This post follows a nanobody (VHH) through successive rounds of replacement against a DUF3828 domain-containing protein from Alphaproteobacteria. Every structure and every outcome described here was computed, not measured in a laboratory. Residues are numbered sequentially along each chain as shown, not by an antibody scheme.

Target: MAPTETPKAYIERVFASYHSPSFNSLDHPGRYFAPKLVAAIAEDARLAGGEVGYLDGDPVCQCQDPAGLHAIVRQVTQQGRDAAKVRVSIAFTGEKPRTATFTLVRTKGGWRIADVSSSGEPSLLTALQTSNRKRAGKK

Starting nanobody: QVQLVESGGGLVRTGGSLRLSCAASGSIVKDQSRKWYRQAPGLQREWIATIRRRRHNDYASSVEGRFTGSRENEETVYLYLNNLEPEDTAVYYCEVYVWRSRVYYWGQGTQVTVSS

Folding the sequences together gives this model.
Amino acid sequence: MAPTETPKAYIERVFASYHSPSFNSLDHPGRYFAPKLVAAIAEDARLAGGEVGYLDGDPVCQCQDPAGLHAIVRQVTQQGRDAAKVRVSIAFTGEKPRTATFTLVRTKGGWRIADVSSSGEPSLLTALQTSNRKRAGKK
Amino acid sequence: QVQLVESGGGLVRTGGSLRLSCAASGSIVKDQSRKWYRQAPGLQREWIATIRRRRHNDYASSVEGRFTGSRENEETVYLYLNNLEPEDTAVYYCEVYVWRSRVYYWGQGTQVTVSS
């Protein structure tokens, strides 16, 4: 039987990708994010027109510069077989740690990040959707 | 091409204050976080502050409460150095990592000297 990836193992694997200095979760959003979040990210980028939009960094590492990244999974809360929340302590060399909580859903292609919660931003998905609606207006 | 220029360093007595500035040229840096580092004689370069566009700033524990950063405008960031001590003597550097191009830019630094 092929092993099933746990929510913890998935998040650790995603954060391990930052060992590559060119890695950015936004380069291929469908690999990491669930469809609603992918759509919200894509709309933010479209509305920004090549400038910086609502997203001004990589929402996984909570960063622009991933150098010196240290990530530690602090808590996993399984919410049935197809959903989980993973709380991660994210730190960069010298800086104070931050906490982010990743809401995960299981898709046919494996786990995907459906939402991100961080200090001052309870839901990235909601924040993006709200910003997108305001900027799009009634064109 | 991005260029960073620090200024505002000088000689100050213990307990004194200085304001450092980091001026950037190039439109691509206007929305990027700016970092401050310092290098004291005989020591490795030390991160001291990250000044962000839309989020909270971070400070090294050695300077938190004494140093405060702010963004003046899209091009210029300040670092206010208060209650300076002799161990704050260093060359202070401004740095930006342009995350779209994944390139680091550094200024040439400004000297701060704190006398007893």

The starting design was modelled against a surface made mostly of loops, with charged and polar residues around a few greasy ones. From CDR3, Trp99 packed on the target's Leu26, Asp56, Gly57 and Gln64, while Tyr97 and Tyr104 met the target's Asp65. Arg102 formed a salt bridge with the target's Asp27 and a hydrogen bond to the backbone of its Ser22. From CDR1, Lys35 paired with the target's Asp65, Asp31 packed on its Val52, and the backbone of Ser33 bonded to its Gln64. CDR2 faced the target's Glu95: Thr50 hydrogen-bonded to it, Arg52 formed a salt bridge, and Asp58 brought a like charge near it.

In each round, a set of replacements was tried on the best design so far, the parent.

### Round 1

The replacements were Arg52Lys/Asp58Tyr/Tyr59Arg, all in CDR2. The variant was predicted to bind far more weakly, so the parent stood. Arg52 had paired with the target's Glu95 while sitting near its Arg98, Asp58 had faced Glu95 with a like charge, and Tyr59 had made no steady contact. The variant had no reliable modelled placement. Lys52 kept the positive charge and Tyr58 removed a repulsion, so the contacts don't explain the size of the drop.

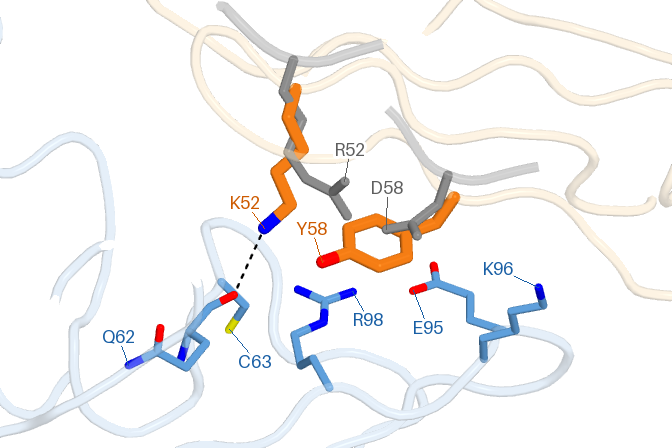
Arg52Lys and Asp58Tyr near the target's Glu95 and Arg98, with old side chains gray, new ones orange and target residues blue. Only one of the repeated predictions is pictured each time, with dashes for its possible hydrogen bonds; some don't hold up in repeat predictions, and the text doesn't count them.

### Round 2

Asp58Tyr returned, now with two CDR3 replacements: Asp58Tyr/Tyr97Phe/Tyr104Phe. This trio underperformed the parent in silico by a wide margin and was dropped. Tyr97 had packed on the target's Gln64 and Asp65, and Tyr104 had both packed on and hydrogen-bonded to Asp65. Phenylalanine has no hydroxyl, so Phe104 could not have kept that side-chain bond, which may have contributed. The variant's own pose was too uncertain to read.

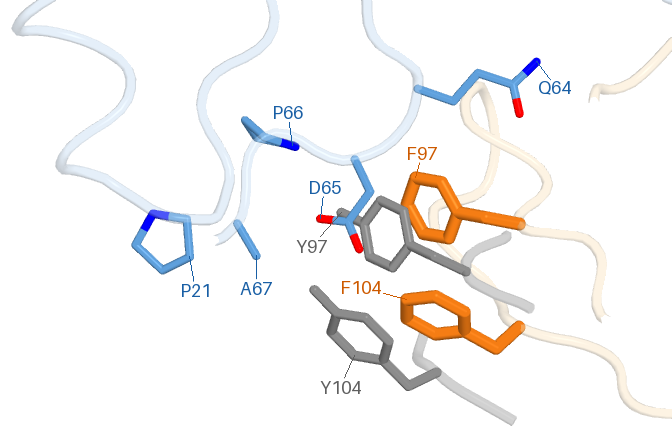
Tyr97Phe and Tyr104Phe beside the target's Gln64 and Asp65.

### Round 3

This round combined Asp31Met/Thr50Arg/Trp99Leu, one replacement in each CDR. Predicted binding was much weaker, and the parent was kept. Trp99 had covered the target's Leu26, Asp56, Gly57 and Gln64, Asp31 had packed on its Val52, and Thr50 had bonded to its Glu95. No trustworthy pose emerged for the variant. Leucine is smaller than tryptophan and lacks its aromatic ring, so lost coverage is a plausible cause, though not an isolated one.

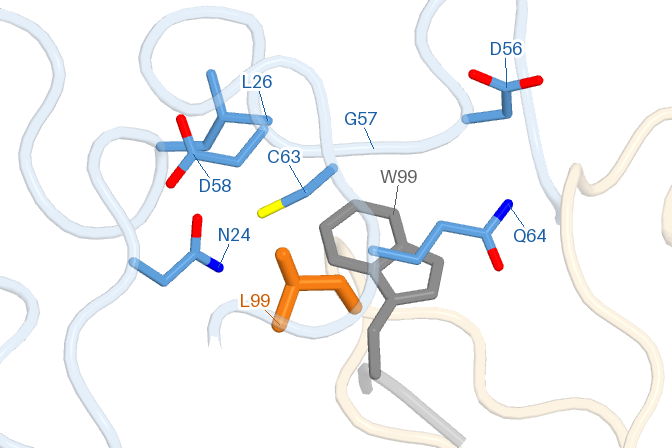
Trp99Leu near the target's Leu26, Asp56, Gly57 and Gln64.

### Round 4

Arg52Tyr in CDR2 was paired with Arg100Leu in CDR3. The double replacement was predicted to bind more weakly than the parent, which stayed in place. Tyr52 exchanged the salt bridge with the target's Glu95 for a hydrogen bond to its Arg98. Leu100 packed on the target's Val52, where Arg100 had made only slight contact. Elsewhere, Thr50 lost its bond to Glu95 and Trp47 its packing on Gly94, while Lys35 gained a salt bridge with Glu95. The weakened grip around Glu95 may have outweighed Leu100's new packing.

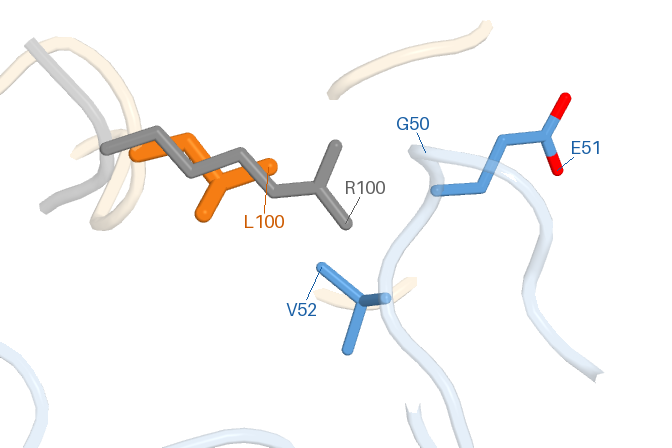
Arg100Leu beside the target's Gly50, Glu51 and Val52.

### Round 5

Next came Lys35Arg/Arg55His/Arg102Gln, spread over the three CDRs. It underperformed in silico, and none of it was carried forward. Lys35 had paired with the target's Asp65, Arg55 had only brushed its Asp56 and Glu121, and Arg102 had held its Ser22 backbone and Asp27. The variant's placement was unclear. Glutamine is uncharged and cannot form a salt bridge with Asp27, a likely part of the loss.

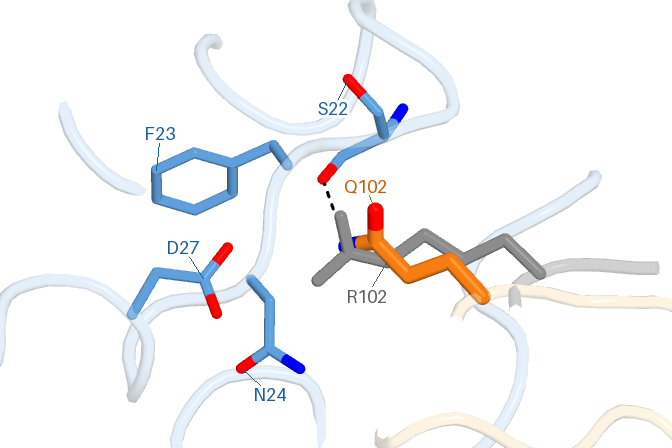
Arg102Gln near the target's Ser22 and Asp27.

### Round 6

Asp31Asn/Thr50Tyr/Arg55His were tried together. The result was weaker predicted binding, and the parent remained. Asn31 kept only a trace of Asp31's packing on the target's Val52. Tyr50 packed on the target's Arg98 instead of bonding to its Glu95, and Arg52 lost its salt bridge there. His55 found new partners in the target's Ser118 and Glu121, and Gln32 gained contact with Val52 and Gln64. These gains apparently did not make up for the lost hold on Glu95.

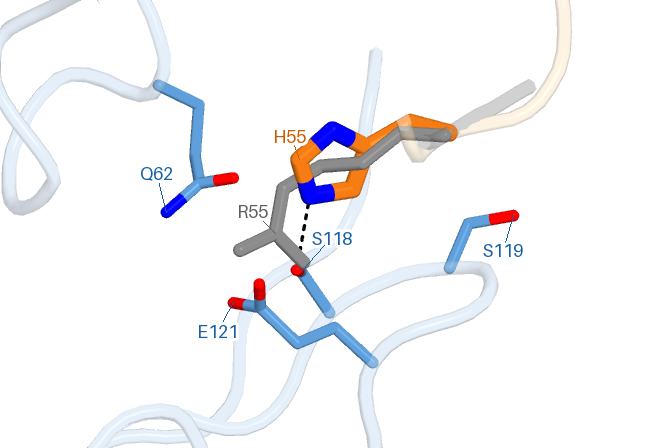
Arg55His near the target's Ser118 and Glu121, with the old binder laid onto the new pose.

### Round 7

The replacements here were Ser33Asp/Arg54Lys/Trp99Phe. Together they outperformed the parent in silico, so Asp33, Lys54 and Phe99 were all carried forward. Asp33 kept the backbone hydrogen bond to the target's Gln64 and added packing on it. Phe99 packed on the same four residues as Trp99, suggesting that a smaller aromatic ring is enough there. Lys54 gave up Arg54's bond to the backbone of the target's Tyr54 and made only light contact. The model doesn't show which replacement mattered most.

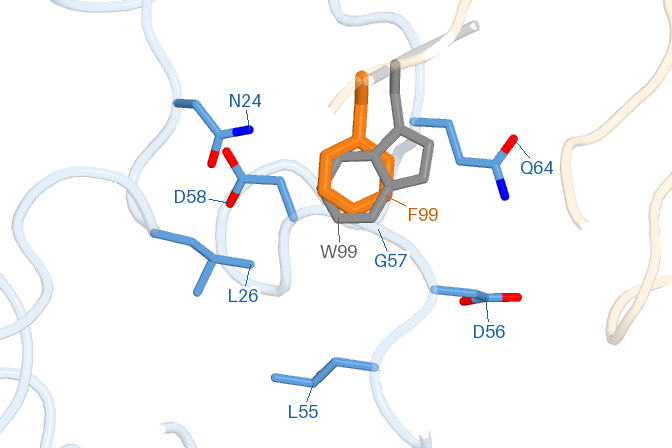
Trp99Phe against the target's Leu26, Asp56, Gly57 and Gln64.

### Round 8

On the new parent, the set was Arg53Lys/Asp58Phe/Tyr97Phe. It was predicted to bind more weakly and was set aside. Phe97 kept Tyr97's packing on the target's Gln64, Asp65 and Pro66. Phe58 packed on the target's Glu95, Lys96 and Arg98, but Asp58's hydrogen bond to the Lys96 backbone was gone, and so was Arg52's salt bridge with Glu95. Position 53 hardly touched the target either way. Loss of polar contacts around Glu95 is the likeliest reason.

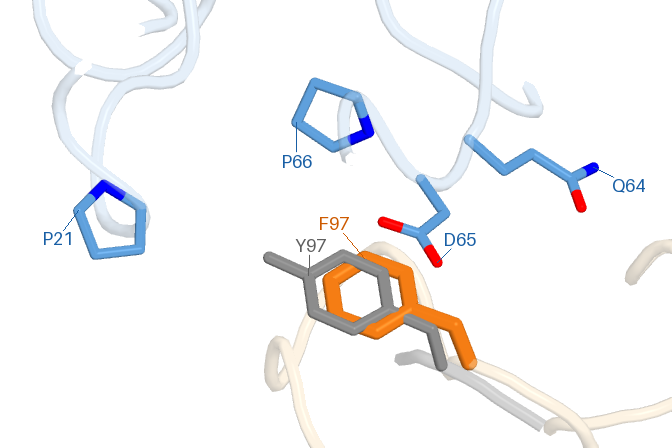
Tyr97Phe beside the target's Gln64, Asp65 and Pro66.

### Round 9

Ser27Thr/Tyr97Lys/Arg102Ser came next. Predicted binding fell sharply, and the parent stood. Ser102 made no steady contact, abandoning the target's Ser22 and Asp27. Lys97 bonded to the backbone of the target's Gln64 but packed only on Asp65. Thr27 lost a slight touch on Glu51. Several new salt bridges appeared, including Lys30 with the target's Glu51, yet Thr50 and Arg52 both let go of its Glu95. Serine is too short and uncharged to replace Arg102, which probably hurt.

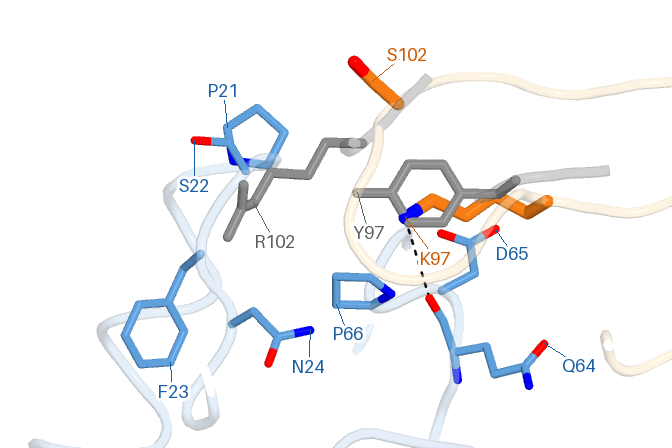
Tyr97Lys and Arg102Ser near the target's Ser22, Gln64 and Asp65.

### Round 10

Asp33Arg/Arg53Gln/Asp58Leu followed. The variant fell far behind the parent in silico and was discarded. Asp33 had bonded through its backbone to the target's Gln64 and packed on it, Arg53 had grazed Asp56, and Asp58 had packed on Glu95 and bonded to the Lys96 backbone. No dependable pose was found for the replacements. Leucine cannot make Asp58's side-chain hydrogen bond, but the round does not separate that loss from the charge reversal at position 33.

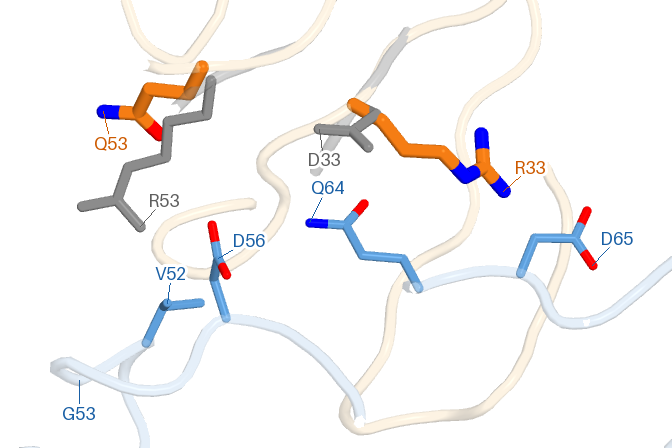
Asp33Arg and Arg53Gln near the target's Asp56, Gln64 and Asp65, with the variant laid onto the earlier pose.

### Round 11

Three CDR2 positions changed: Thr50Leu/Lys54His/Tyr59Leu. The combination was predicted to bind more weakly, leaving the parent unchanged. Leu50 only skimmed the target's Glu95, where Thr50 had made a hydrogen bond. Leucine's side chain cannot form one, a probable factor. Arg52 also dropped its salt bridge with Glu95 and packed on Arg98 instead. His54 and Leu59 made slight contacts, much like the residues they replaced.

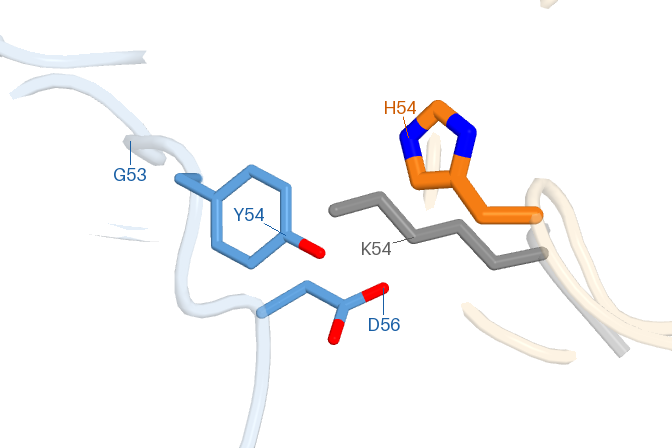
Lys54His near the target's Tyr54 and Asp56.

### Round 12

Arg55Ser/Phe99Leu/Arg102Tyr were tested as a set. They underperformed in silico by a large margin, and the parent was retained. Arg55 had bonded to the target's Gln62, Phe99 had packed around its Leu26 and Gly57, and Arg102 had paired with its Asp27. The variant could not be placed with confidence. Tyrosine lacks the positive charge needed for the salt bridge with Asp27, and leucine lacks an aromatic ring. Either may have contributed.

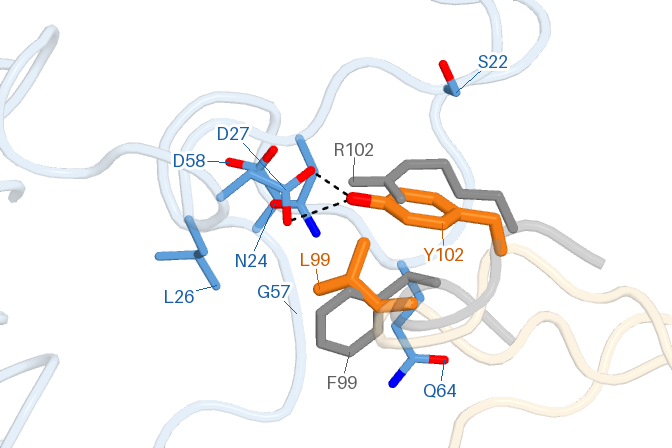
Phe99Leu and Arg102Tyr near the target's Leu26, Asp27 and Gly57.

### Round 13

The next set was Ser27Ala/Asp33Glu/Arg52Thr. Its predicted binding was weaker, so it went no further. Glu33 still packed on the target's Gln64 but lost the backbone hydrogen bond made by Asp33. Thr52 reached nothing steadily, ending the salt bridge with Glu95. Ala27 did pack on the target's Glu51, a modest gain. Threonine is short and uncharged, so the empty spot at position 52 is a reasonable suspect.

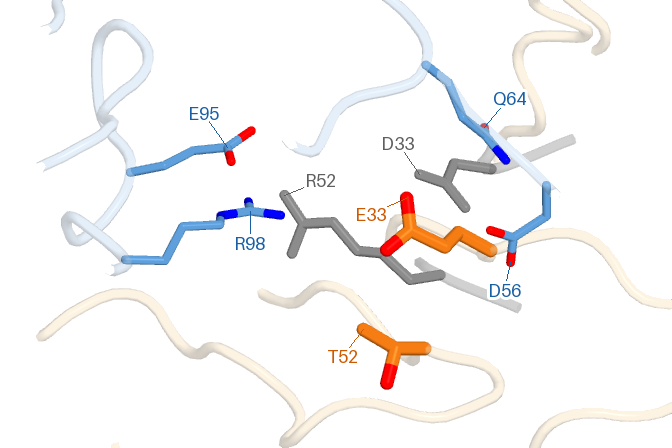
Asp33Glu and Arg52Thr near the target's Gln64, Glu95 and Arg98.

### Round 14

Ser27Gly/Arg53Gln/Tyr97Val were introduced together. This variant, too, was predicted to bind more weakly, and the parent held. Val97 packed only on the target's Asp65, losing Gln64 and Pro66. Valine is smaller than tyrosine, which fits the reduced coverage. Gly27 and Gln53 made no steady contact. Arg55 gained salt bridges with the target's Asp56 and Glu121, but Thr50 and Arg52 lost their bonds to Glu95.

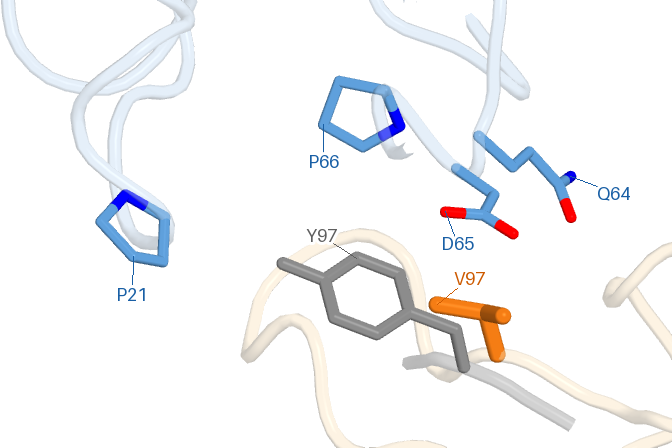
Tyr97Val beside the target's Gln64, Asp65 and Pro66.

### Round 15

Arg52Tyr reappeared, this time with Tyr104Arg. The pair outperformed the parent in silico, and both replacements were carried forward. Tyr52 hydrogen-bonded to both the target's Glu95 and its Arg98, whereas Arg52 had paired with the first and sat uneasily near the second. Arg104 replaced Tyr104's hydrogen bond and packing with a salt bridge to the target's Asp65. Removing one like-charge clash and adding an opposite-charge pair may explain the gain, though the two effects were not separated.

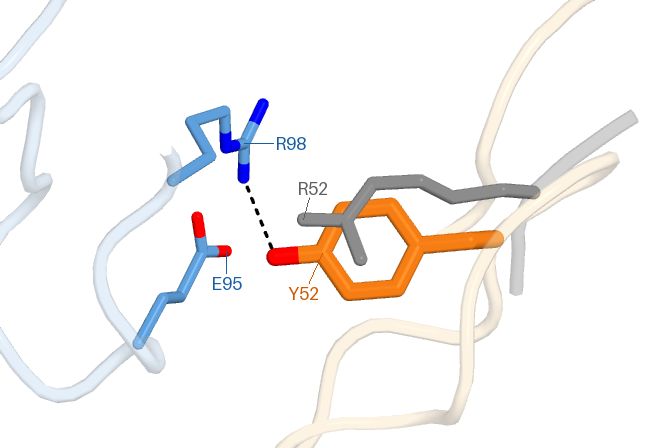
Arg52Tyr between the target's Glu95 and Arg98.

### Round 16

Asp31Glu/Asp58Ser/Arg100Leu were applied to that parent. The trio was predicted to bind more tightly, and Glu31, Ser58 and Leu100 all joined the parent. Glu31 kept Asp31's packing on the target's Val52 and its backbone bond to Gln64. Ser58 hydrogen-bonded to the target's Glu95, where Asp58 had placed a like charge. Leu100 packed on the target's Glu51 and Val52, where Arg100 had no steady contact. Relief of repulsion and added greasy contact both fit the result.

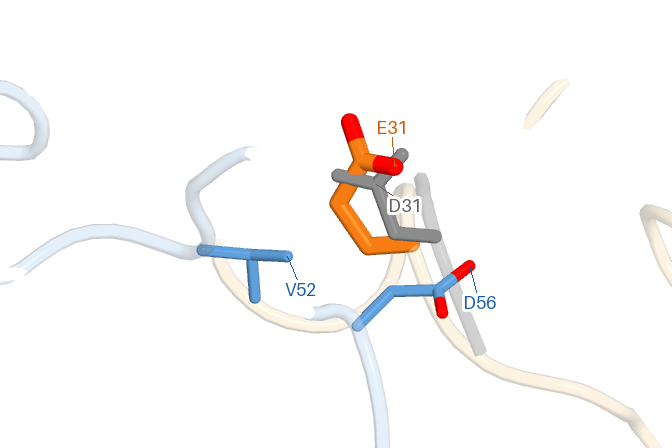
Asp31Glu near the target's Val52 and Asp56.

### Round 17

Thr50Ser/Tyr52Ile/Tyr97Asp were tried next. Predicted binding was far weaker, and the parent was kept. Thr50 and Tyr52 had both bonded to the target's Glu95, and Tyr97 had packed on its Gln64, Asp65 and Pro66. The model gave no firm pose for the variant. Asp97 would bring negative charge towards the target's Asp65, and isoleucine cannot replace Tyr52's side-chain hydrogen bonds. Both are plausible contributors.

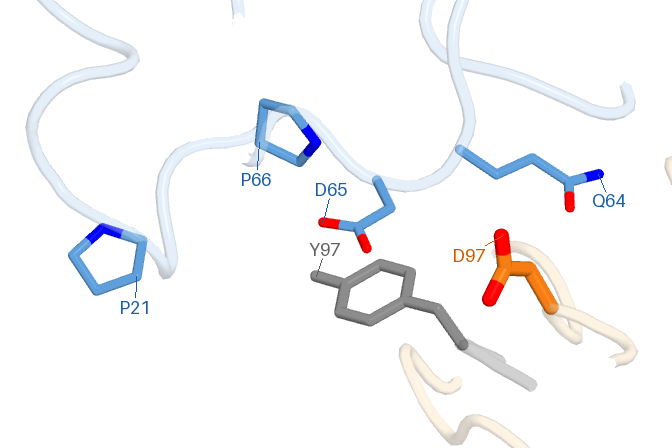
Tyr97Asp near the target's Gln64, Asp65 and Pro66.

### Round 18

The set here was Tyr52Phe/Arg55Trp/Arg102His. It underperformed the parent in silico by a wide margin and was rejected. Phe52 packed on the target's Glu95 but lost the hydrogen bonds to Glu95 and Arg98, as expected without a hydroxyl. Trp55 still packed on Arg98 but no longer bonded to the Gln62 backbone. His102 kept a hydrogen bond to Asp27, without the salt bridge or the bond to the Ser22 backbone. Ser58 also lost its bond to Glu95. Together, these polar losses probably account for the drop.

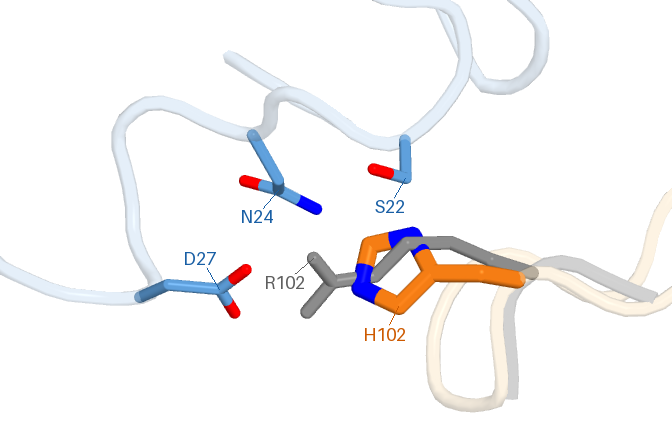
Arg102His near the target's Ser22, Asn24 and Asp27.

### The final design

The best design overall was the parent formed in round 16, predicted to bind far more tightly than the starting nanobody.

Final nanobody: QVQLVESGGGLVRTGGSLRLSCAASGSIVKEQDRKWYRQAPGLQREWIATIYRKRHNSYASSVEGRFTGSRENEETVYLYLNNLEPEDTAVYYCEVYVFLSRVRYWGQGTQVTVSS

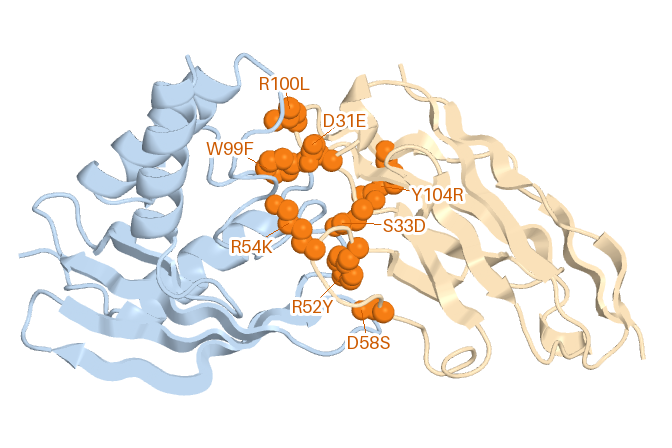
The whole final complex, with the target pale blue, the binder pale orange and the side chains that differ from the start shown as orange spheres.

### What this target wants from a binder

The predictions favor a CDR3 that combines aromatic packing with positive charge. Position 99 suits an aromatic residue over the target's Leu26 and Gly57: phenylalanine served well, while both sets containing leucine fared badly. Tyr97 outlasted every alternative, although Phe97 preserved its packing, so its hydroxyl is not clearly essential. Arg102 is the strongest candidate for keeping, since every set that replaced it lost ground. At position 104, arginine suits the target's Asp65.

Around the target's Glu95 and Arg98, the predictions favor neutral side chains that can hydrogen-bond: Thr50, Tyr52 and Ser58. Greasy replacements at these positions never appeared in a winning set. Tyr52 itself lost once alongside Leu100 and won later alongside Arg104, so its value may depend on its surroundings. The same caution applies to Leu100, whose packing on the target's Val52 featured in both a losing and a winning set.

In CDR1, Glu31 and Asp33 fit beside the target's Val52 and Gln64, and Lys35 pairs with its Asp65. What to avoid is negative charge near Glu95 or Asp65, and short or uncharged substitutes for Arg102. Because replacements always came in groups, these remain computed tendencies, not proven single-residue effects.